# Design review: a helical minibinder against a Bacteroidota cytochrome c domain

## The target and its site

The target is a cytochrome c domain-containing protein from Bacteroidota. Domains of this family typically hold heme through a Cys-X-X-Cys-His motif.

Target sequence: MRRLILATLVLVGAGCAQPSTDNSILQSRIDSLQSKLDNAYAPGLGEFMMGIQEHHAKLWFAGTSGNWKLAAFETGEIKETLDDVRKYCTDRPEITQLPMIDPALDSVNAAIGRQHVAGFKSAFVLLTSTCNNCHLATKHEFNVIQIPVTPPITNQVYTPPVGKATPDKR

The binder is a 77-residue helical minibinder.

Starting design: MSEFTFDALFDLNIQGFRVLQSASNPDVSDEEFDRQLGEFAERARELARSAKDPKIAERITRFYGLAAREILAVRRE

Predicted starting complex, target first:
Amino acid sequence: MRRLILATLVLVGAGCAQPSTDNSILQSRIDSLQSKLDNAYAPGLGEFMMGIQEHHAKLWFAGTSGNWKLAAFETGEIKETLDDVRKYCTDRPEITQLPMIDPALDSVNAAIGRQHVAGFKSAFVLLTSTCNNCHLATKHEFNVIQIPVTPPITNQVYTPPVGKATPDKR
Amino acid sequence: MSEFTFDALFDLNIQGFRVLQSASNPDVSDEEFDRQLGEFAERARELARSAKDPKIAERITRFYGLAAREILAVRRE
Repeated sequence: MRRLILATLVLVGAGCAQPSTDNSILQSRIDSLQSKLDNAYAPGLGEFMMGIQEHHAKLWFAGTSGNWKLAAFETGEIKETLDDVRKYCTDRPEITQLPMIDPALDSVNAAIGRQHVAGFKSAFVLLTSTCNNCHLATKHEFNVIQIPVTPPITNQVYTPPVGKATPDKR
Repeated sequence: MSEFTFDALFDLNIQGFRVLQSASNPDVSDEEFDRQLGEFAERARELARSAKDPKIAERITRFYGLAAREILAVRRE
């Protein structure tokens, strides 16, 4: 009788120490964390595109005013938002078209680096055409982007702050 | 060219960026630049004519017409 009671207690203790399941426990925790991450809120493609649209409009007024630091900042925000689209919208078929935007952004950056307003305007028109080509290729042809007419935000100064604007370079 | 394709729009846009680079390049002669700009403008007209939707044709004509004028302005500065 006393040996049977001791054997019963050992079986309960042995059940608590199962070393053979350590990798299975870790994998189960990884799968659970991945499921929680997959179900976490992430902005949709439309929210990212609203941000890009604002930066696109600000970029026009910055570049045409010769505020090259602001123009570089707005171009950088477009690039960063597109990187977020690539990262968070991986299930969207639209992401296969994103590489077409890269040459457009590179051309705008080159014009900003040359501080050349006419070159900036030309690159921006071709960037805007790229926006519309992507919308057409993804069945969003009803979403047409134009050269901005008015600033998107009324409390932004687009002229260069303090000091002179750098002269255009050829 | 037999039909409008998305790849043709992509190629036209790349051609536009190349002509813009030539507009700023002093090593490109005025004759060669005029040839490149003329080809770009003609390609845009051809692509617009191949588009079945007249609204798409008008957008191609308007945006690439604007692009060609802005590129020419770069050269003339």

The binder's first and third helices lay against a largely helical surface of the target. The middle of that surface is greasy, with Met100, Pro103, Ala104, Val125, Leu126, Leu136 and Ala137. Polar groups sit among these residues, notably Ser122, Thr130 and Asn133, and charged or ionizable ones lie toward the edges: Arg114, His116 and Glu141. In the starting design, binder residues Phe6, Leu9, Phe10, Ile14, Phe17 and Leu20 supplied most of helix 1's nonpolar contact, while Ile56, Phe63, Leu66 and Ala67 did the same from helix 3.

Each round altered the running best, and a substitution was carried forward only if the result was computed to be favorable. Structures and effects on binding alike are computed, not measured: each verdict reflects how a structure prediction model judged the interface.

## A67L

The first round made the substitution A67L in the starting design, and it was computed to be strongly unfavorable. The running best stayed as it was. Ala67, on the binder's helix 3, had rested against the target's Leu126. With leucine there, the model no longer settled on a trustworthy placement, so there are no new contacts to interpret. Leucine is just as nonpolar but considerably larger, so a likely reason is that this spot lacked room for the extra bulk.

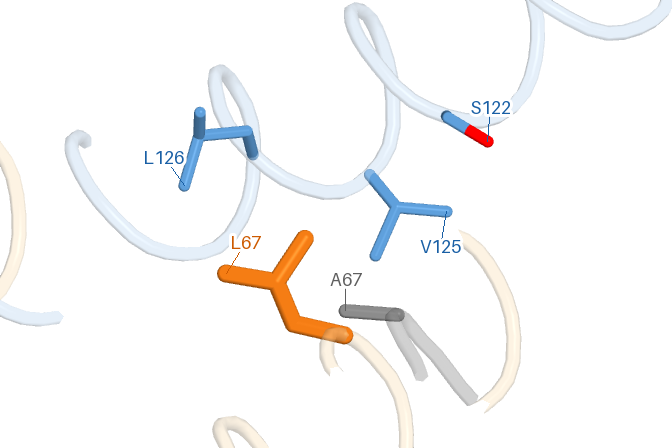
Close-up of A67L near target residues Ser122, Val125 and Leu126, with the old side chain in gray, the new one in orange and the target in blue. Here and below, any dashes link polar atoms that lie close in one sampled model; the description keeps to bonds found in a majority of the models.

## S24E

This round placed a glutamate near the end of helix 1, by the substitution S24E. It was computed to be favorable and became the running best. Ser24 had made only marginal contact with the target's Arg114. Glu24 formed a salt bridge with Arg114 and a hydrogen bond with His116. A longer, negatively charged side chain suits a positively charged neighbor, which probably explains the gain. Elsewhere, binder residue Phe63 picked up contacts with Asn132 and Val144, while Phe17 lost its contact with Pro103.

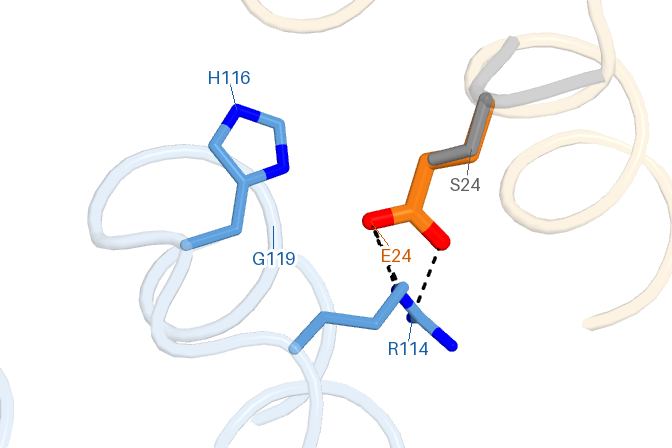
Close-up of S24E near target residues Arg114, His116 and Gly119.

## Y64F with E77Q

Two substitutions were made together on helix 3 and the tail beyond it: Y64F and E77Q. The pair was computed to be strongly unfavorable, and neither was kept. Tyr64 had touched the target's Ser129 and hydrogen-bonded to Asn133; Phe64 kept only faint contact with both. Gln77 retained the hydrogen bond to His116 that Glu77 had made. Binder residue Asn13 gained hydrogen bonds to Ser129 and Asn133, which evidently did not compensate. Phenylalanine lacks tyrosine's hydroxyl, so the lost hydrogen bond is a plausible cause, but this round could not separate the two changes.

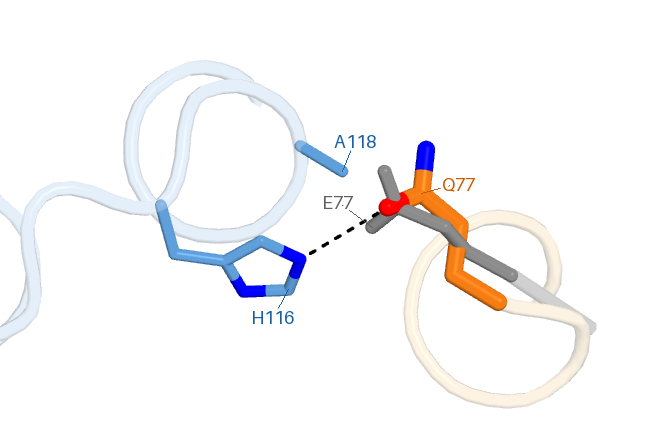
Close-up of E77Q near target residues His116 and Ala118.

## Q21E

The substitution Q21E, on helix 1, was computed to be neutral, and the running best was unchanged. Neither Gln21 nor Glu21 held a steady contact with the target, so adding a negative charge there had little to act on. The backbone hydrogen bond from binder residue Ile71 to Ser122 disappeared in this model, without a visible effect on the verdict.

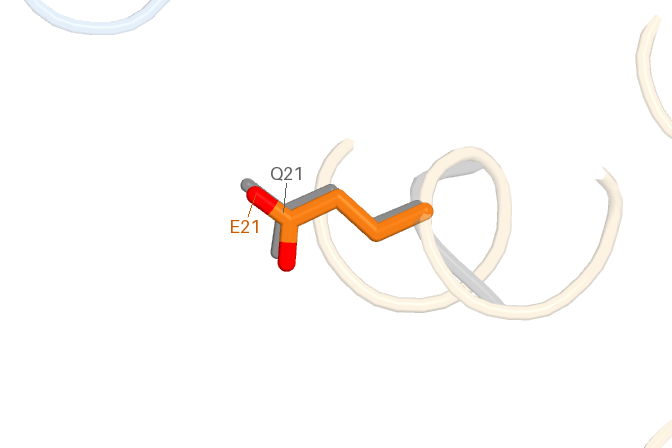
Close-up of Q21E, where no target residue is close enough to be drawn.

## E24D

Next, the glutamate gained at position 24 was shortened by the substitution E24D. The change was computed to make no real difference, so Glu24 stayed. Asp24 preserved the salt bridge with the target's Arg114 but gave up the hydrogen bond to His116, as might be expected of a shorter side chain with the same charge. Phe17 regained its contact with Pro103. The negative charge may therefore matter more here than the exact reach.

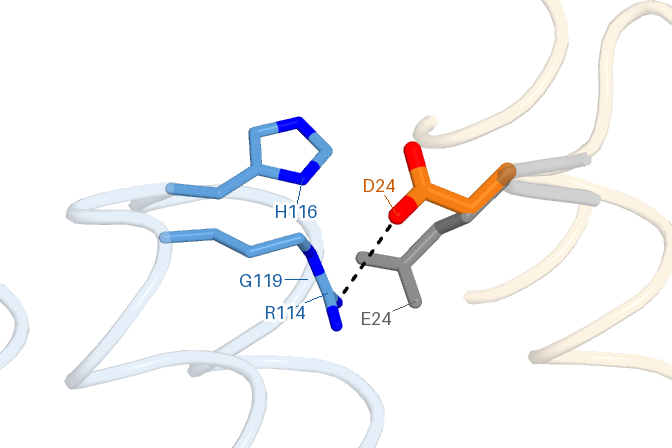
Close-up of E24D near target residues Arg114, His116 and Gly119.

## L9R

On helix 1, the substitution L9R was computed to be strongly unfavorable and was dropped. Leu9 had sat against the target's Asn133. Arg9 still touched Asn133 and added Ala137, but its neighbors moved: Phe6 exchanged Leu136 and Ala137 for Gln97 and Met100, and Phe10 lost Asn133. A long, charged side chain probably fits poorly among these nonpolar groups, disturbing the phenylalanines on either side.

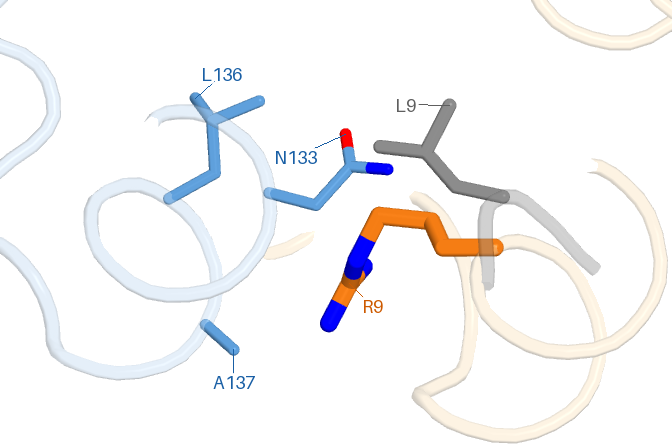
Close-up of L9R near target residues Asn133, Leu136 and Ala137.

## V74T

Toward the end of helix 3, the substitution V74T was computed to be favorable and joined S24E in the running best. Val74 had only rested against the target's Ala118. Thr74 kept that contact, added Gly119, and used its side chain to hydrogen-bond both to the backbone of Ala118 and to Ser122. The two side chains are close in size, so the added hydroxyl is the likeliest source of the improvement. Phe63 lost its contact with Asn132.

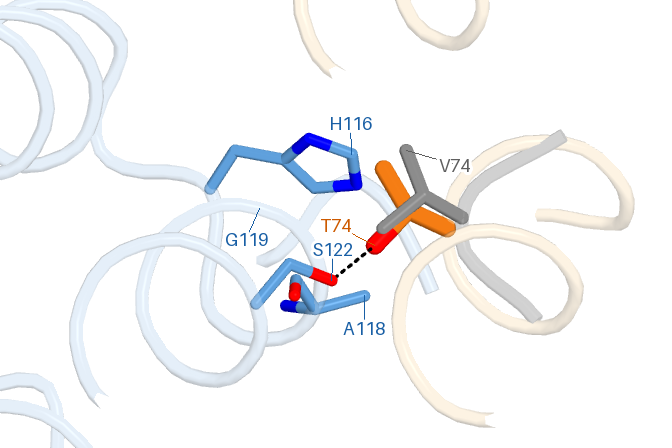
Close-up of V74T near target residues His116, Ala118, Gly119 and Ser122.

## N13F

The substitution N13F, in the middle of helix 1, was computed to be strongly unfavorable, leaving the running best in place. Asn13 had hydrogen-bonded through its side chain to the backbone of the target's Leu126 and to Thr130. With Phe13, the model gave no reliable arrangement to read. Phenylalanine's side chain cannot make hydrogen bonds of that kind and is bulkier, and either property could account for the loss.

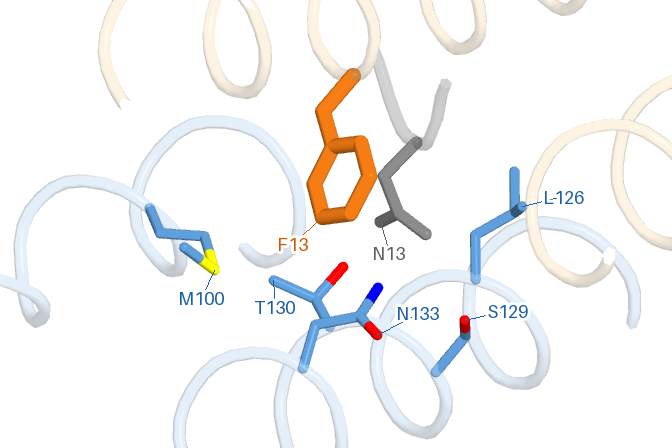
Close-up of N13F near target residues Met100, Leu126, Ser129, Thr130 and Asn133.

## N13Q with F17Q

Two helix 1 positions changed together in this round, through N13Q and F17Q. The combination was computed to be favorable, and both substitutions entered the running best. Gln13 kept the hydrogen bonds to the backbone of Leu126 and to Thr130 while also touching Leu126. Gln17 held on to Ala104, Ser107 and Leu126 but lost the contact Phe17 had made with Pro103. Nearby, binder residue Leu20 reached Leu126, and Arg59 gained Asn132 and Leu136. Glutamine has the same amide group as asparagine on a longer chain, which fits the contacts kept at position 13. How much each substitution contributed remains unknown, since neither was tried alone.

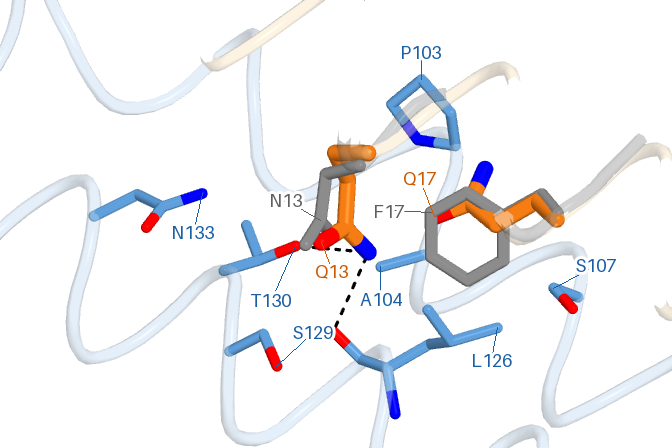
Close-up of N13Q and F17Q near target residues Pro103, Ala104, Ser107, Leu126, Ser129, Thr130 and Asn133.

## E70T

For the helix 3 substitution E70T, the computed effect was neutral, and Glu70 was retained. Both residues touched the target's Ser122, and both kept a hydrogen bond to it from the binder's own backbone. Thr70 added a side-chain hydrogen bond to the same serine. Because the backbone link survived either way, the side chain may be of secondary importance here.

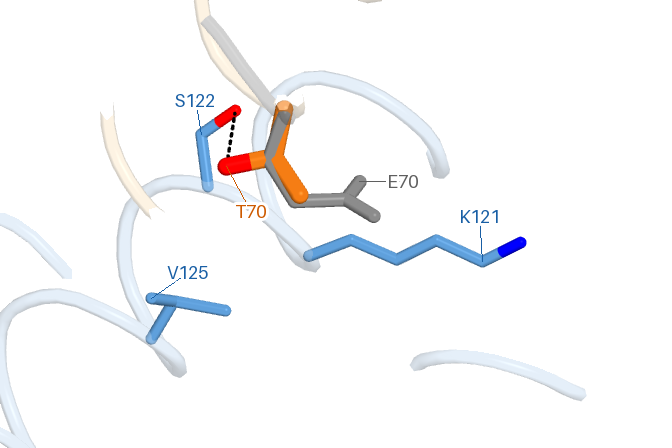
Close-up of E70T near target residues Lys121, Ser122 and Val125.

## L20I

L20I, a reshaping of a nonpolar side chain on helix 1, was computed to be neutral and was not carried forward. Ile20 touched the same target residues as Leu20: Ser122, Ala123 and Leu126. Around it, Gln17 traded contacts with Ala104 and Leu126 for side-chain hydrogen bonds to the backbones of Pro103 and Ala104, and Thr74 lost Gly119. Leucine and isoleucine are equal in size and similarly greasy, consistent with the even result.

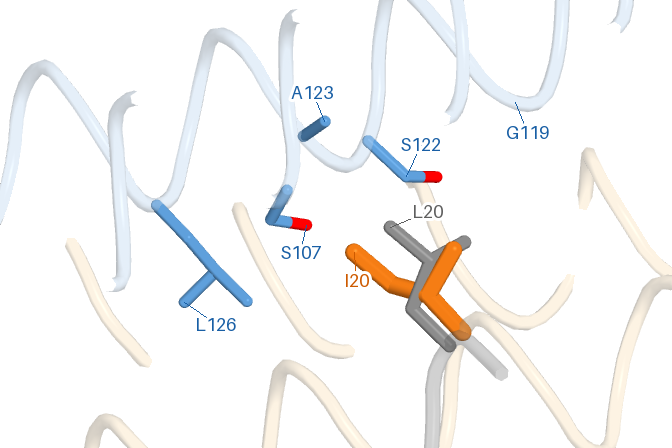
Close-up of L20I near target residues Ser107, Gly119, Ser122, Ala123 and Leu126.

## L9M

Position 9 was revisited with the substitution L9M, which was computed to be about even with the running best; Leu9 remained. Met9 made the same contact with the target's Asn133. Methionine is also nonpolar and of comparable size, so it probably left the surroundings undisturbed.

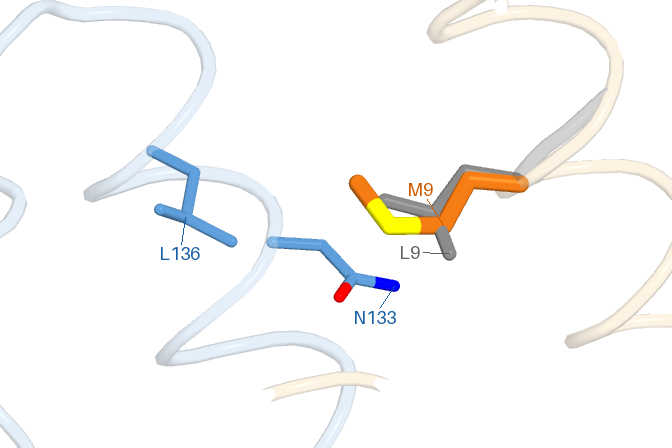
Close-up of L9M near target residues Asn133 and Leu136.

## E77K

In the binder's C-terminal tail, the substitution E77K reversed a charge and was computed to be neutral, so Glu77 stayed. Glu77 had hydrogen-bonded to the target's His116 and lain against Arg170. Lys77 lost both and rested on Ala118 instead. The contacts alone would suggest a loss, and they do not explain why none was predicted; perhaps this tail position carries little weight.

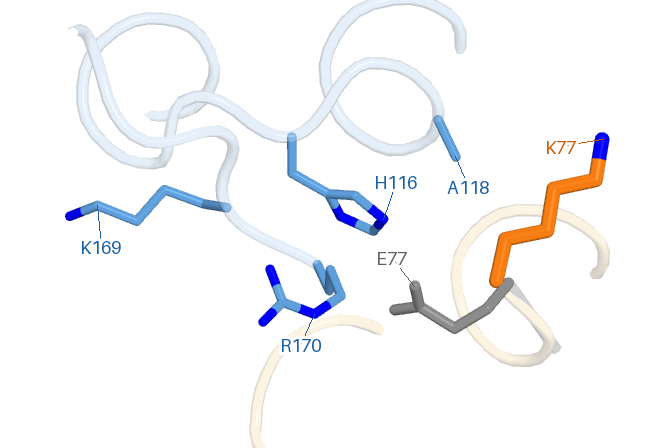
Close-up of E77K near target residues His116, Ala118, Lys169 and Arg170.

## K55R

The substitution K55R, at the start of the helix 3 contact region, was computed to be neutral, and Lys55 was kept. Lysine had lain against the target's Glu141. Arginine did the same and formed a salt bridge with it. That opposite-charge pairing looks helpful on paper, yet it brought no predicted gain.

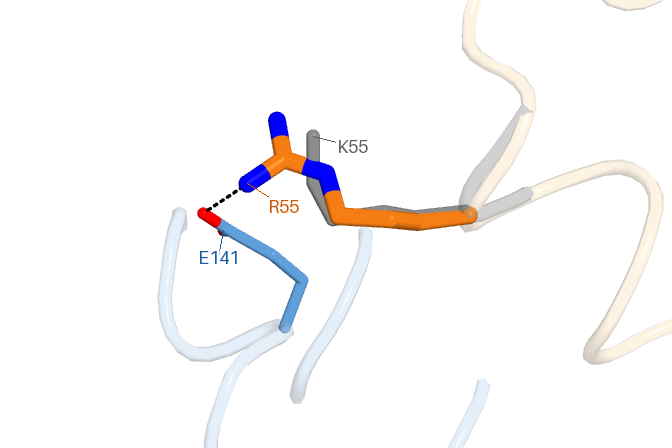
Close-up of K55R near target residue Glu141.

## I14L

With the helix 1 substitution I14L, the outcome was computed to be neutral, and the running best kept Ile14. Either side chain rested on the target's Pro103. The two are equally large and nonpolar, so little change would be expected.

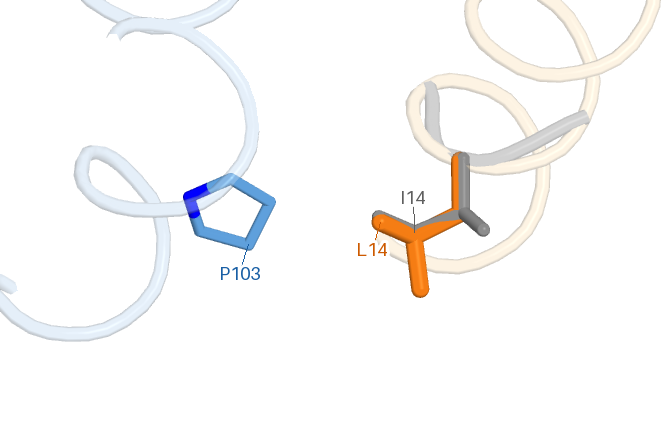
Close-up of I14L near target residue Pro103.

## E77S

The tail was changed again by the substitution E77S, computed to be neutral and not adopted. Ser77 kept the hydrogen bond to the target's His116 but lost contact with Arg170. Its side chain is smaller and uncharged, which suggests that neither the bulk nor the charge of Glu77 was essential.

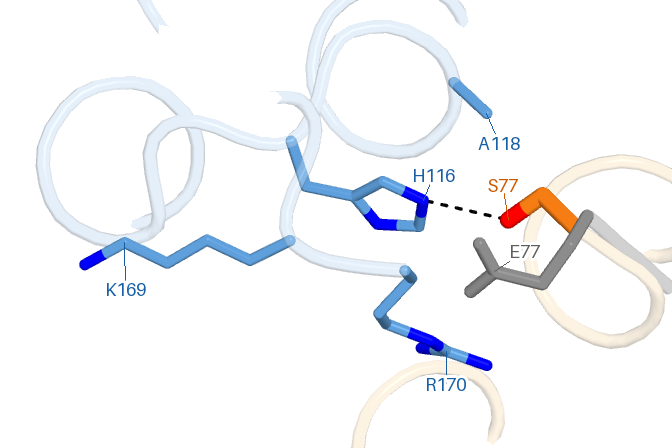
Close-up of E77S near target residues His116, Ala118, Lys169 and Arg170.

## K55M

K55M removed the positive charge at position 55 and was computed to be neutral; Lys55 stayed in the running best. Met55 still rested against the target's Glu141. Contact without charge seemed to serve as well as contact with it.

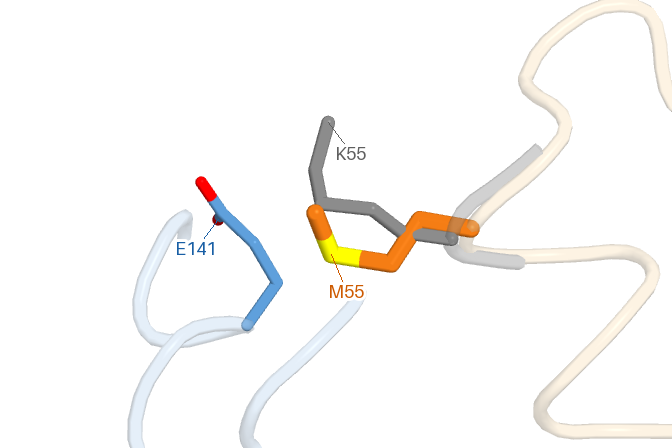
Close-up of K55M near target residue Glu141.

## The overall best design

The overall best was the design carrying S24E, V74T, N13Q and F17Q. Relative to the starting design, it was computed to be strongly favorable, and the model placed its interface with confidence. Whether it binds in reality is unknown.

Overall best design: MSEFTFDALFDLQIQGQRVLQSAENPDVSDEEFDRQLGEFAERARELARSAKDPKIAERITRFYGLAAREILATRRE

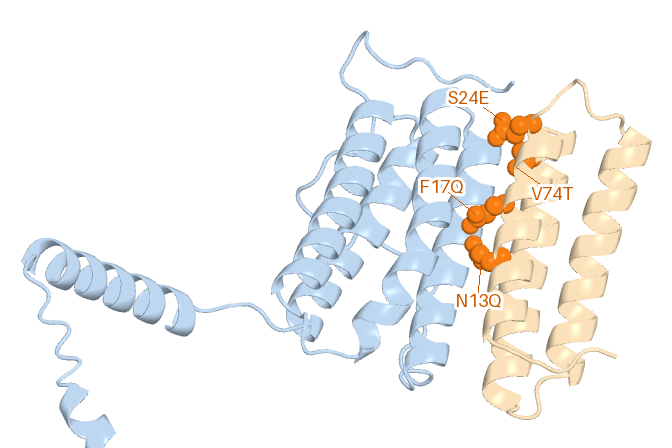
The whole final complex, with the target in pale blue, the binder in pale orange and the side chains that differ from the start shown as orange spheres.

## What this target wants from a binder

The predictions favor two helices that cover the greasy surface around Met100, Pro103, Leu126 and Leu136 while answering the polar groups within it. On helix 1, position 9 calls for an uncharged, nonpolar side chain: leucine and methionine scored alike, whereas arginine was strongly unfavorable. Positions 14 and 20 tolerated a swap between leucine and isoleucine. Phe6, Phe10, Phe63 and Leu66 also line the nonpolar contact, but they were never varied, so their importance is inferred from contacts alone.

Position 13 favors an amide side chain that can hydrogen-bond to the backbone of Leu126 and to Thr130; phenylalanine is one to avoid. Glutamine was favorable there only in company with F17Q, so the merit of either glutamine by itself is unsettled. Position 24 favors a negative charge facing Arg114, with glutamate and aspartate computed to be equivalent.

On helix 3, position 67 should stay small, since leucine was strongly unfavorable against Leu126. Position 74 favors threonine, which combines modest size with a hydroxyl for Ala118 and Ser122. Tyrosine is the prudent choice at position 64, near Asn133. Its replacement by phenylalanine was tested only alongside E77Q, but other changes at position 77 were neutral, which makes the loss of tyrosine the likelier culprit without proving it.

Positions 21, 55, 70 and 77 gave neutral results for every substitution tested alone, so the predictions leave them open to choices made for other reasons. The broader lesson is that a new contact is no guarantee of a gain: the salt bridge from Arg55 and the hydrogen bond from Thr70 brought no predicted benefit, while those from Glu24 and Thr74 came with one.